Client: What surface of the target does the binder cover?

Consultant: The target is a DUF5615 domain-containing protein from a Candidatus Bathyarchaeota archaeon. The starting nanobody lies against a helix bearing both charged and hydrophobic side chains, and its CDR3 reaches a neighboring strand. All structures and effects here are computed, and none is confirmed by experiment.

Client: The target sequence is MAEYPPRGMKNRELASLTIRKRYVLLTRDRDFANTIMYPPKQFHGIIVLNIHPPKAEKLIRGIESLLAKVKDYEGKLIIVKDGSFEIIEDKS

The starting nanobody, numbered sequentially along the chain, is QVQLVESGGGSVQPGGSLRLSCVVSGYTSSISSTGWFRQVPGKGLEWVSGIRRSNDYTYYADSVKGRFTISQDNAKNTVYLQMNSLKPEDTAMYYCAAYEILFSLMLLRVYWGKGTQVTVSS

Predicted structure:
């Protein structure tokens, strides 16, 4: 059985893609909340979804609730929960 | 590339109706949903309604449920908000937004319109 590449390798490729394309990174993977590994200053926004169950409807509603409160995502790390969110690395 | 232009705002008496339009130019297949937001001066944005492009699934904030109807005409790249039984508290700048949500790629991009004013007063 071939070993799957370390998760950090895939995550770094994803990070590079979002930075290059100027996308907001949207993930359920809590590794992206590690500000040493993924400094929010280098990104155009990091959104980590901590919503259960992770049905598409609930995830979209969490994103829409966030969009109502935050218009600028640059350099921010945001944890989205059921009915709330927290901004962790906001650069004002 | 993707641009959103709202129209249909205006002044109306309480109990009146307005229909907002949001025309999306440069539309891509990656746009999964659109929504309407509103902002009262001095307050933050409030989510109003959303619609999923693929299946027309609609959803509403409690404050507008039963009075507002979101719809879309994908052939015209247009999303509508029919607003009935308008109240003074519905007075706001209304914005449409389109979302590229690619869960398989973990990407989000949001496009905003410039807004259209709705004023409800006697």
């Amino acid at each position: 059985m071939a070993e799957y590449p370390p998760r950090g390798m895939k995550n770094r490729e994803l990070a590079s893609l979002t930075i290059r394309k100027r996308y907001v990174l949207l993930t359920r993977d809590r590794d992206f909340a590690n500000t040493i590994m993924y400094p929010p200053k280098q990104f155009h926004g990091i959104i980590v979804l901590n919503i259960h169950p992770p049905k598409a409807e609930k995830l979209i509603r969490g994103i829409e609730s966030l969009l109502a409160k935050v218009k600028d995502y640059e350099g921010k790390l945001i944890i989205v929960k059921d009915g709330s969110f927290e901004i962790i690395e906001d650069k004002s | 590339q993707v641009q959103l232009v709202e129209s249909g705002g205006g002044s109306v008496q309480p109990g009146g109706s307005l229909r907002l339009s949001c025309v999306v130019s440069g539309y891509t297949s990656s746009i999964s949903s659109t929504g309407w937001f509103r902002q009262v001066p001095g307050k933050g944005l409030e989510w109003v309604s959303g619609i999923r492009r693929s299946n027309d699934y609609t959803y509403y904030a409690d404050s507008v449920k039963g009075r507002f109807t979101i719809s879309q005409d994908n052939a015209k790249n247009t999303v509508y908000l029919q607003m009935n039984s308008l109240k003074p508290e519905d007075t706001a700048m209304y914005y449409c937004a389109a979302y590229e949500i690619l869960f398989s790629l973990m990407l989000l991009r949001v496009y905003w319109g410039k807004g259209t004013q709705v004023t409800v007063s006697s």

With that as the baseline, what does D56G/S104G do?

Consultant: Neither binder residue, D56 in CDR2 or S104 in CDR3, touches the target consistently. The variant is a predicted loss and has no reliable placement. The contacts offer no explanation.

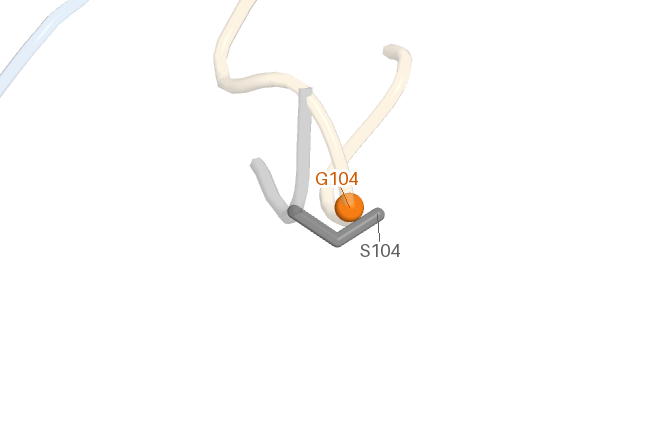
Binder edit S104G, with no target residue near enough to draw; close-ups show old side chains gray, new ones orange and target residues blue. Dashes in these pictures mark polar contacts in a single prediction; the discussion ignores those that don't recur across predictions.

Client: What about L105Y/L107I?

Consultant: In CDR3, L105 grazes target L14, while L107 rests against target T18 and Y23. Predicted affinity is higher, so this becomes the baseline. I107 keeps only Y23, and Y105 finds no consistent partner. The binder shifts and its S33 gains a hydrogen bond to target E64, so the benefit may come from repositioning.

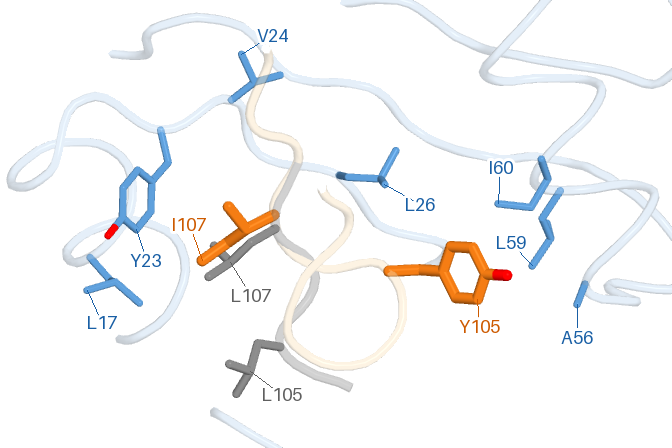
L105Y/L107I near target Y23, L26 and L59.

Client: And S104G/Y105L/L108Y?

Consultant: S104 brushes target R7 and Y105 has no regular contact. L108, also in CDR3, pairs its backbone with target V24 and lies against V24, L26 and I63. The predicted loss is large, and the binder's position becomes uncertain. Tyrosine may suit leucine's hydrophobic site poorly, though the other edits could contribute.

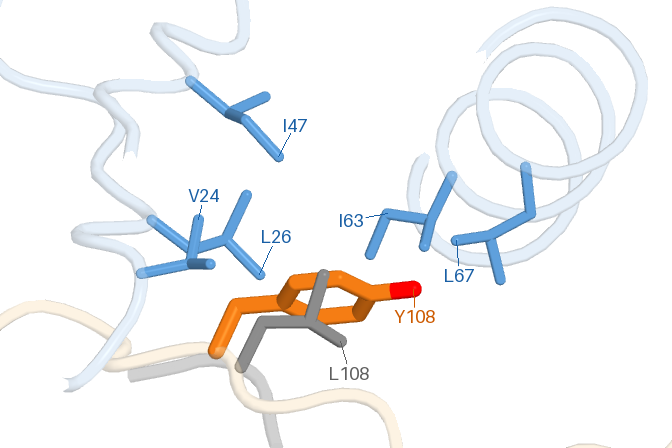
L108Y among target V24, L26 and I63.

Client: How does R52N/Y99W fare?

Consultant: R52 in CDR2 forms salt bridges with target E57 and E64, despite the like charge of R61 nearby. Y99 in CDR3 leans on target L67. The pair is predicted to be deleterious. W99 retains L67, but N52 only skims I60, and binder Y59 loses its hydrogen bond to E64 as the pose moves. Removing a positive charge beside the glutamates is the likely cost.

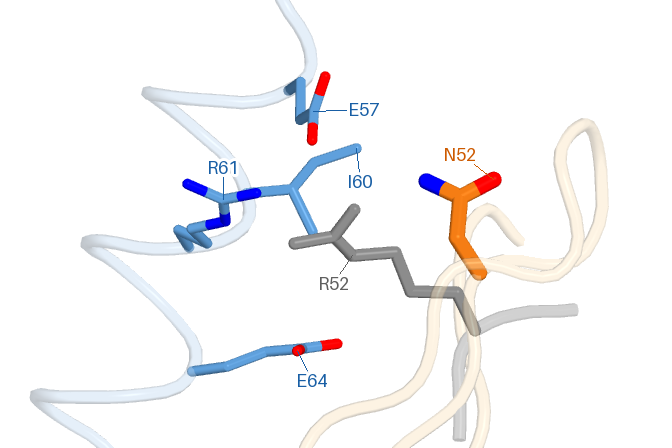
R52N beside target E57, R61 and E64.

Client: What happens with Y105F/R109D?

Consultant: Y105 still lacks a steady partner, and R109 in CDR3 lies against target Y23. Predicted affinity is lower, with no trustworthy pose. A short, acidic aspartate may cover that ring less well than arginine, but the edits cannot be separated.

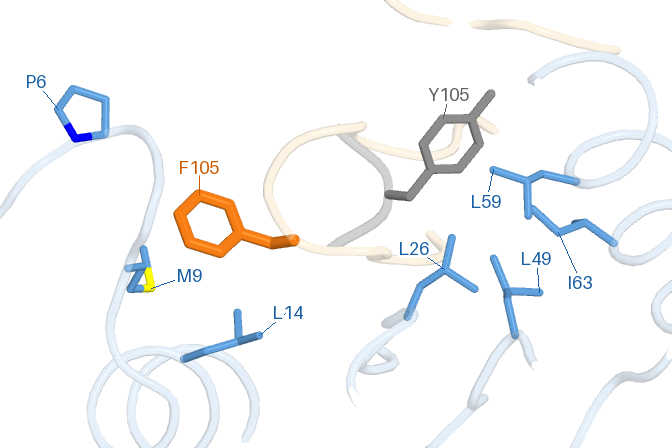
Y105F, overlaid on the baseline pose, near target L26, L59 and I63.

Client: What about Y59R/I107V?

Consultant: Y59 in CDR2 hydrogen-bonds to target E64, and I107 touches Y23. This is a predicted gain and the new baseline. R59 makes a salt bridge with E64 and lies along R61, while V107 keeps Y23. The pose shifts, bringing binder V110 onto target L67. Charge pairing plausibly helps, although valine may share the credit.

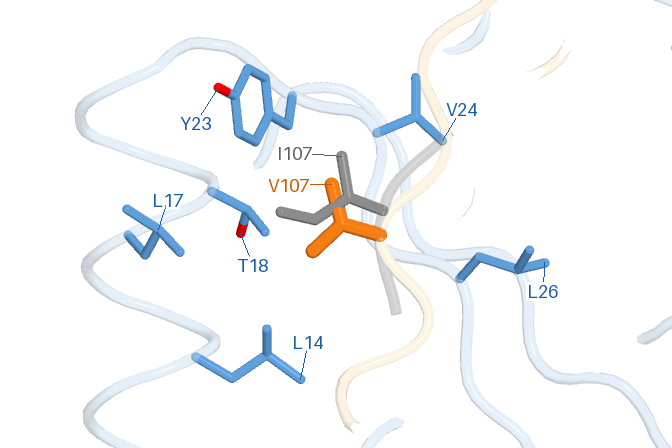
I107V near target L14, T18 and Y23.

Client: And I101L/M106L?

Consultant: Both sit in CDR3. I101 lightly touches target L26, I60 and I63, and M106 hydrogen-bonds to L26, backbone to backbone. The variant is predicted to be neutral, so the baseline stays. L101 still grazes L26, and L106 keeps the backbone bond, as seems reasonable for conservative swaps.

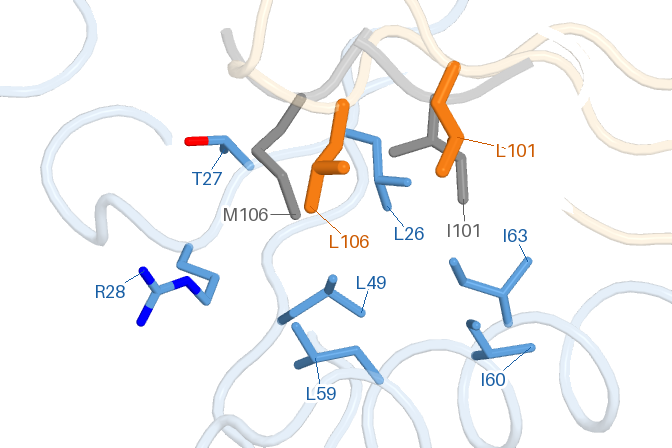
I101L/M106L around target L26, I60 and I63.

Client: How about R59V/M106R?

Consultant: R59 holds target E64 and touches R61, and M106 has its backbone bond to L26. Here there is a predicted loss. R106 keeps that bond and reaches L14, but V59 has no lasting contact, and binder Y99 loses a hydrogen bond to E64. Leaving that glutamate with fewer partners probably matters.

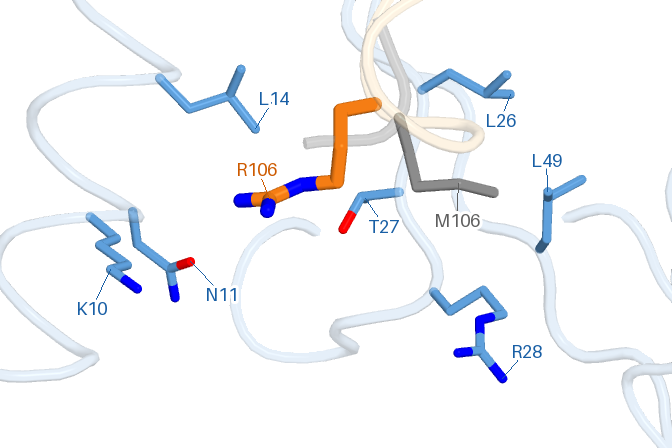
M106R near target L14, L26 and R28.

Client: What does F103Y/M106Q do?

Consultant: F103 in CDR3 has no stable contact in this baseline, and M106 again offers its backbone to L26. Predicted affinity is far higher, and both edits carry forward. Y103 settles against target M9 and L17. Q106 keeps the L26 bond, touches G8, M9 and L14, and hydrogen-bonds to the M9 backbone, which a methionine side chain is ill equipped to do. Binder S104 and Y105 now meet P6 and P5, so engaging the target's N-terminal loop likely explains the gain.

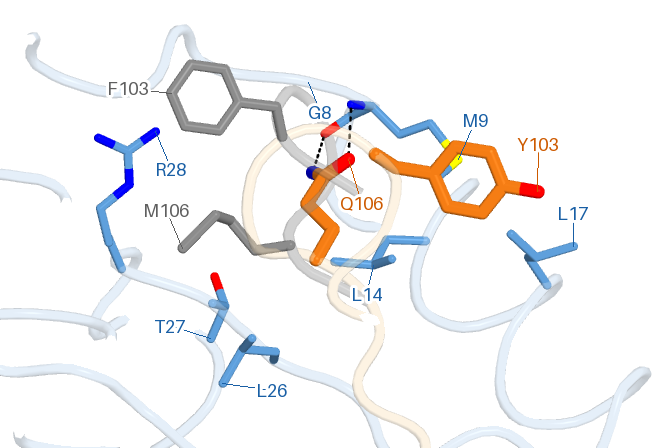
F103Y/M106Q beside target G8, M9, L14 and L17.

Client: And Y99F/Y105R?

Consultant: Y99 hydrogen-bonds to target E64 and touches I60 and L67. Y105 now nestles among target P5, L26, L59 and I63. The variant is predicted to be strongly deleterious. F99 keeps the packing but lacks the hydroxyl for E64, and R105 merely brushes L26. A charged side chain presumably fits this hydrophobic pocket badly.

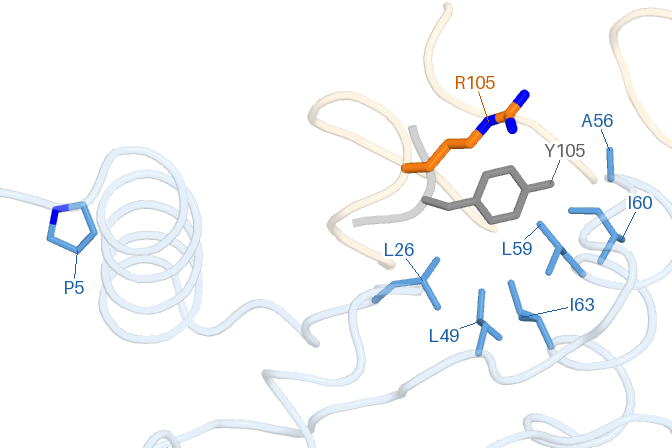
Y105R among target P5, L26, L59 and I63.

Client: What comes of Y105G/V107L?

Consultant: Y105 occupies that pocket, and V107 sits on target Y23. The result is a large predicted loss. L107 adds L14 and T18, but G105 hardly reaches L26, and binder Y103 and S104 let go of M9 and P6. Emptying the pocket seems to loosen the neighboring contacts too.

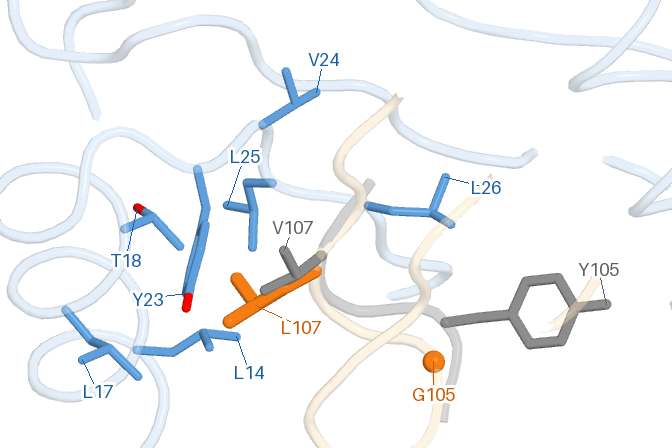
Y105G/V107L near target L14, T18, Y23 and L26.

Client: What about Y105L/R109I?

Consultant: Y105 spans target P5, L26, L59 and I63, while R109 contacts Y23. Predicted affinity is lower. I109 retains Y23, but L105 keeps only L26, and the binder's contacts with P6, G8 and M9 thin out. Hydrophobicity without a ring's reach appears insufficient at 105.

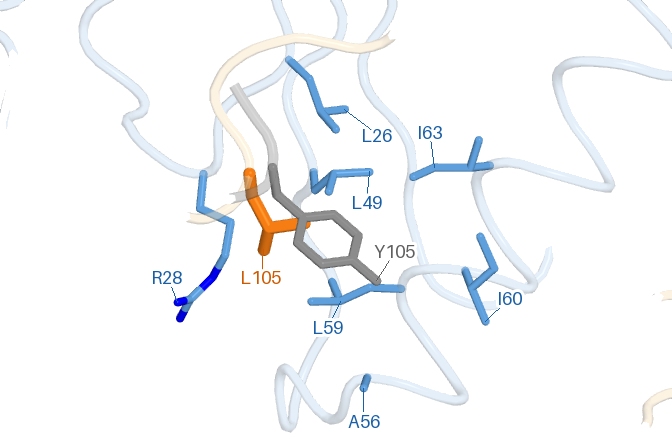
Y105L near target L26, L59 and I63.

Client: And Q106I/V107L/R109H?

Consultant: Q106 bonds to the backbones of target M9 and L26, and both V107 and R109 touch Y23. Predicted affinity is much lower. The binder slides: Y105 takes over the L26 bond, L107 pairs with V24, I106 moves to P5 and Y23, and H109 has no steady contact. Y103 also leaves M9 and L17. CDR3 appears to slip out of register along the strand, though no single edit can be blamed.

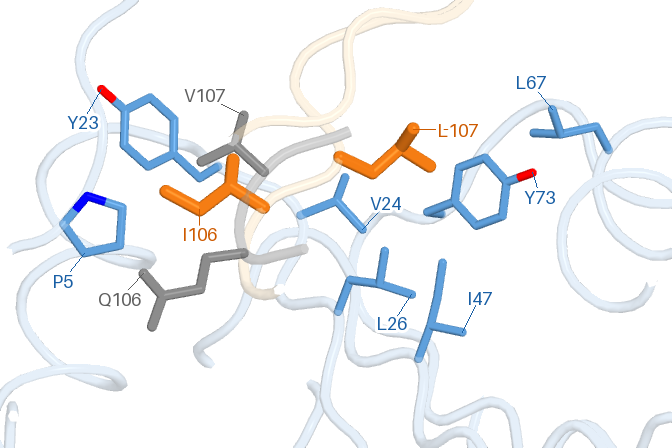
Q106I/V107L, with the baseline binder overlaid on the new pose, near target P5, Y23 and V24.

Client: How does Y105T/V110H fare?

Consultant: Y105 fills its pocket beside target P5, and V110 in CDR3 rests on L67. These edits bring a large predicted loss. H110 keeps L67 and adds Y73, but T105 only grazes Y4 and L14, and framework W47 loses a hydrogen bond to E64. Threonine is probably too small to replace the ring.

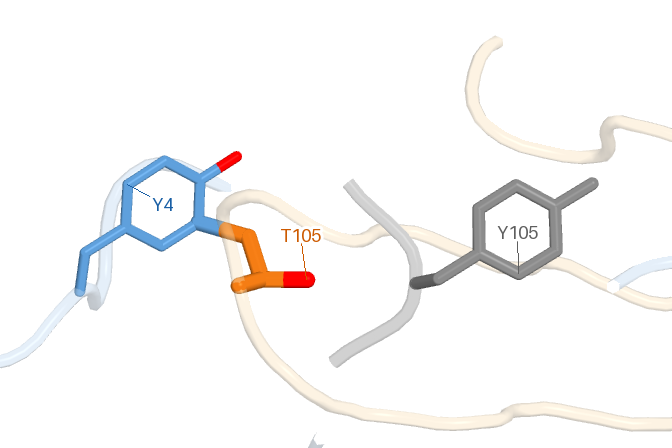
Y105T, with the baseline binder overlaid on the new pose, near target Y4.

Client: What about I101L/S104G/Y105W?

Consultant: I101 skims target L26, I60 and I63, S104 touches P6, and Y105 lies among P5, L26, L59 and I63. The combination is predicted to be beneficial and becomes the baseline. W105 contacts P5, A56, L59 and I60, while L101 and G104 make only light contact. Binder R52 and R59 both gain salt bridges to E57. The larger ring plausibly links the target's loop and helix better, though its effect is not isolated.

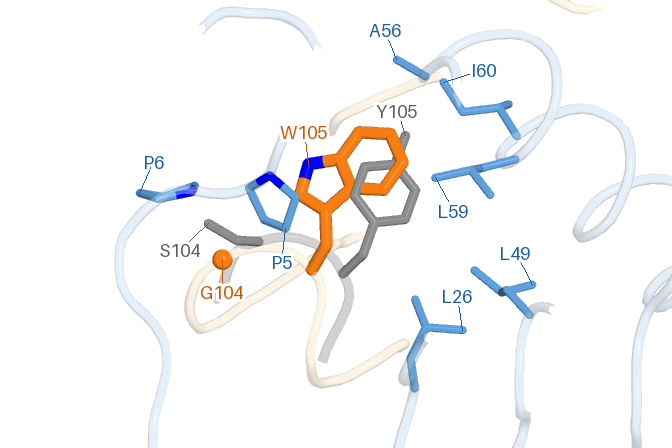
S104G/Y105W near target P5, P6, A56, L59 and I60.

Client: And S32G/L108Y?

Consultant: S32 in CDR1 brushes target I60. L108 pairs with the V24 backbone and touches L26 and I63. The predicted loss is large. G32 loses its contact, whereas Y108 keeps leucine's partners, adds I47 and L67, and hydrogen-bonds to Y73. However, the W47 bond to E64 and the R59 bridge to E57 disappear. The extra bulk may disturb the fit along the helix, so added contacts need not help.

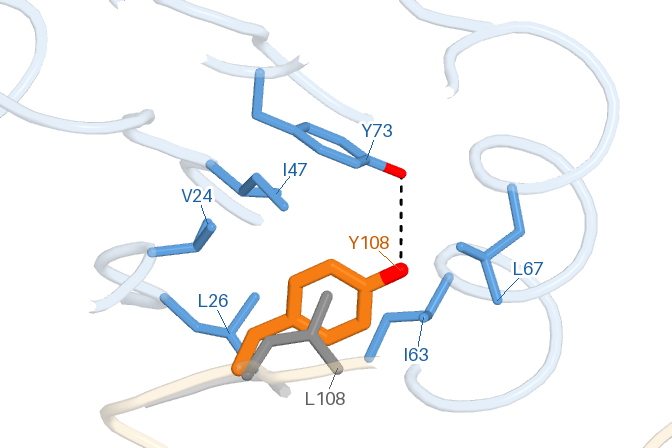
L108Y among target V24, I47, L67 and Y73.

Client: Which design is best overall?

Consultant: The one carrying Y59R/I101L/F103Y/S104G/L105W/M106Q/L107V relative to the start. Its predicted affinity is far higher, and its interface is modelled with confidence. Its sequence is QVQLVESGGGSVQPGGSLRLSCVVSGYTSSISSTGWFRQVPGKGLEWVSGIRRSNDYTRYADSVKGRFTISQDNAKNTVYLQMNSLKPEDTAMYYCAAYELLYGWQVLRVYWGKGTQVTVSS

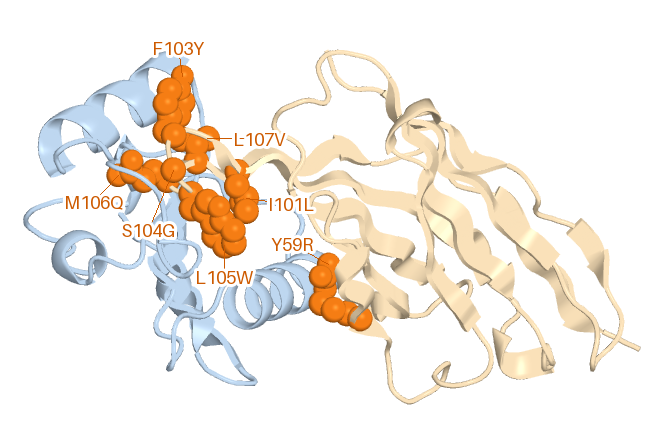
The final complex, with target pale blue, binder pale orange and side chains changed from the start as orange spheres.

Client: So what does this target want from a binder?

Consultant: The predictions favor arginines at binder 52 and 59 facing target E57 and E64, with Y99 and W47 also hydrogen-bonding to E64. In CDR3 they favor a large aromatic at 105 between target P5 and the helix, tyrosine at 103 against M9 and L17, and glutamine at 106 to bond with the M9 backbone. The backbones of 106 and 108 should stay paired with target L26 and V24, with leucine at 108, V107 and R109 on Y23, and V110 and framework F37 on L67.

They disfavor small, aliphatic or charged replacements for the ring at 105, tyrosine at 108, and stripping the glutamates of their partners. Since every variant combines edits, each single-position preference remains an inference.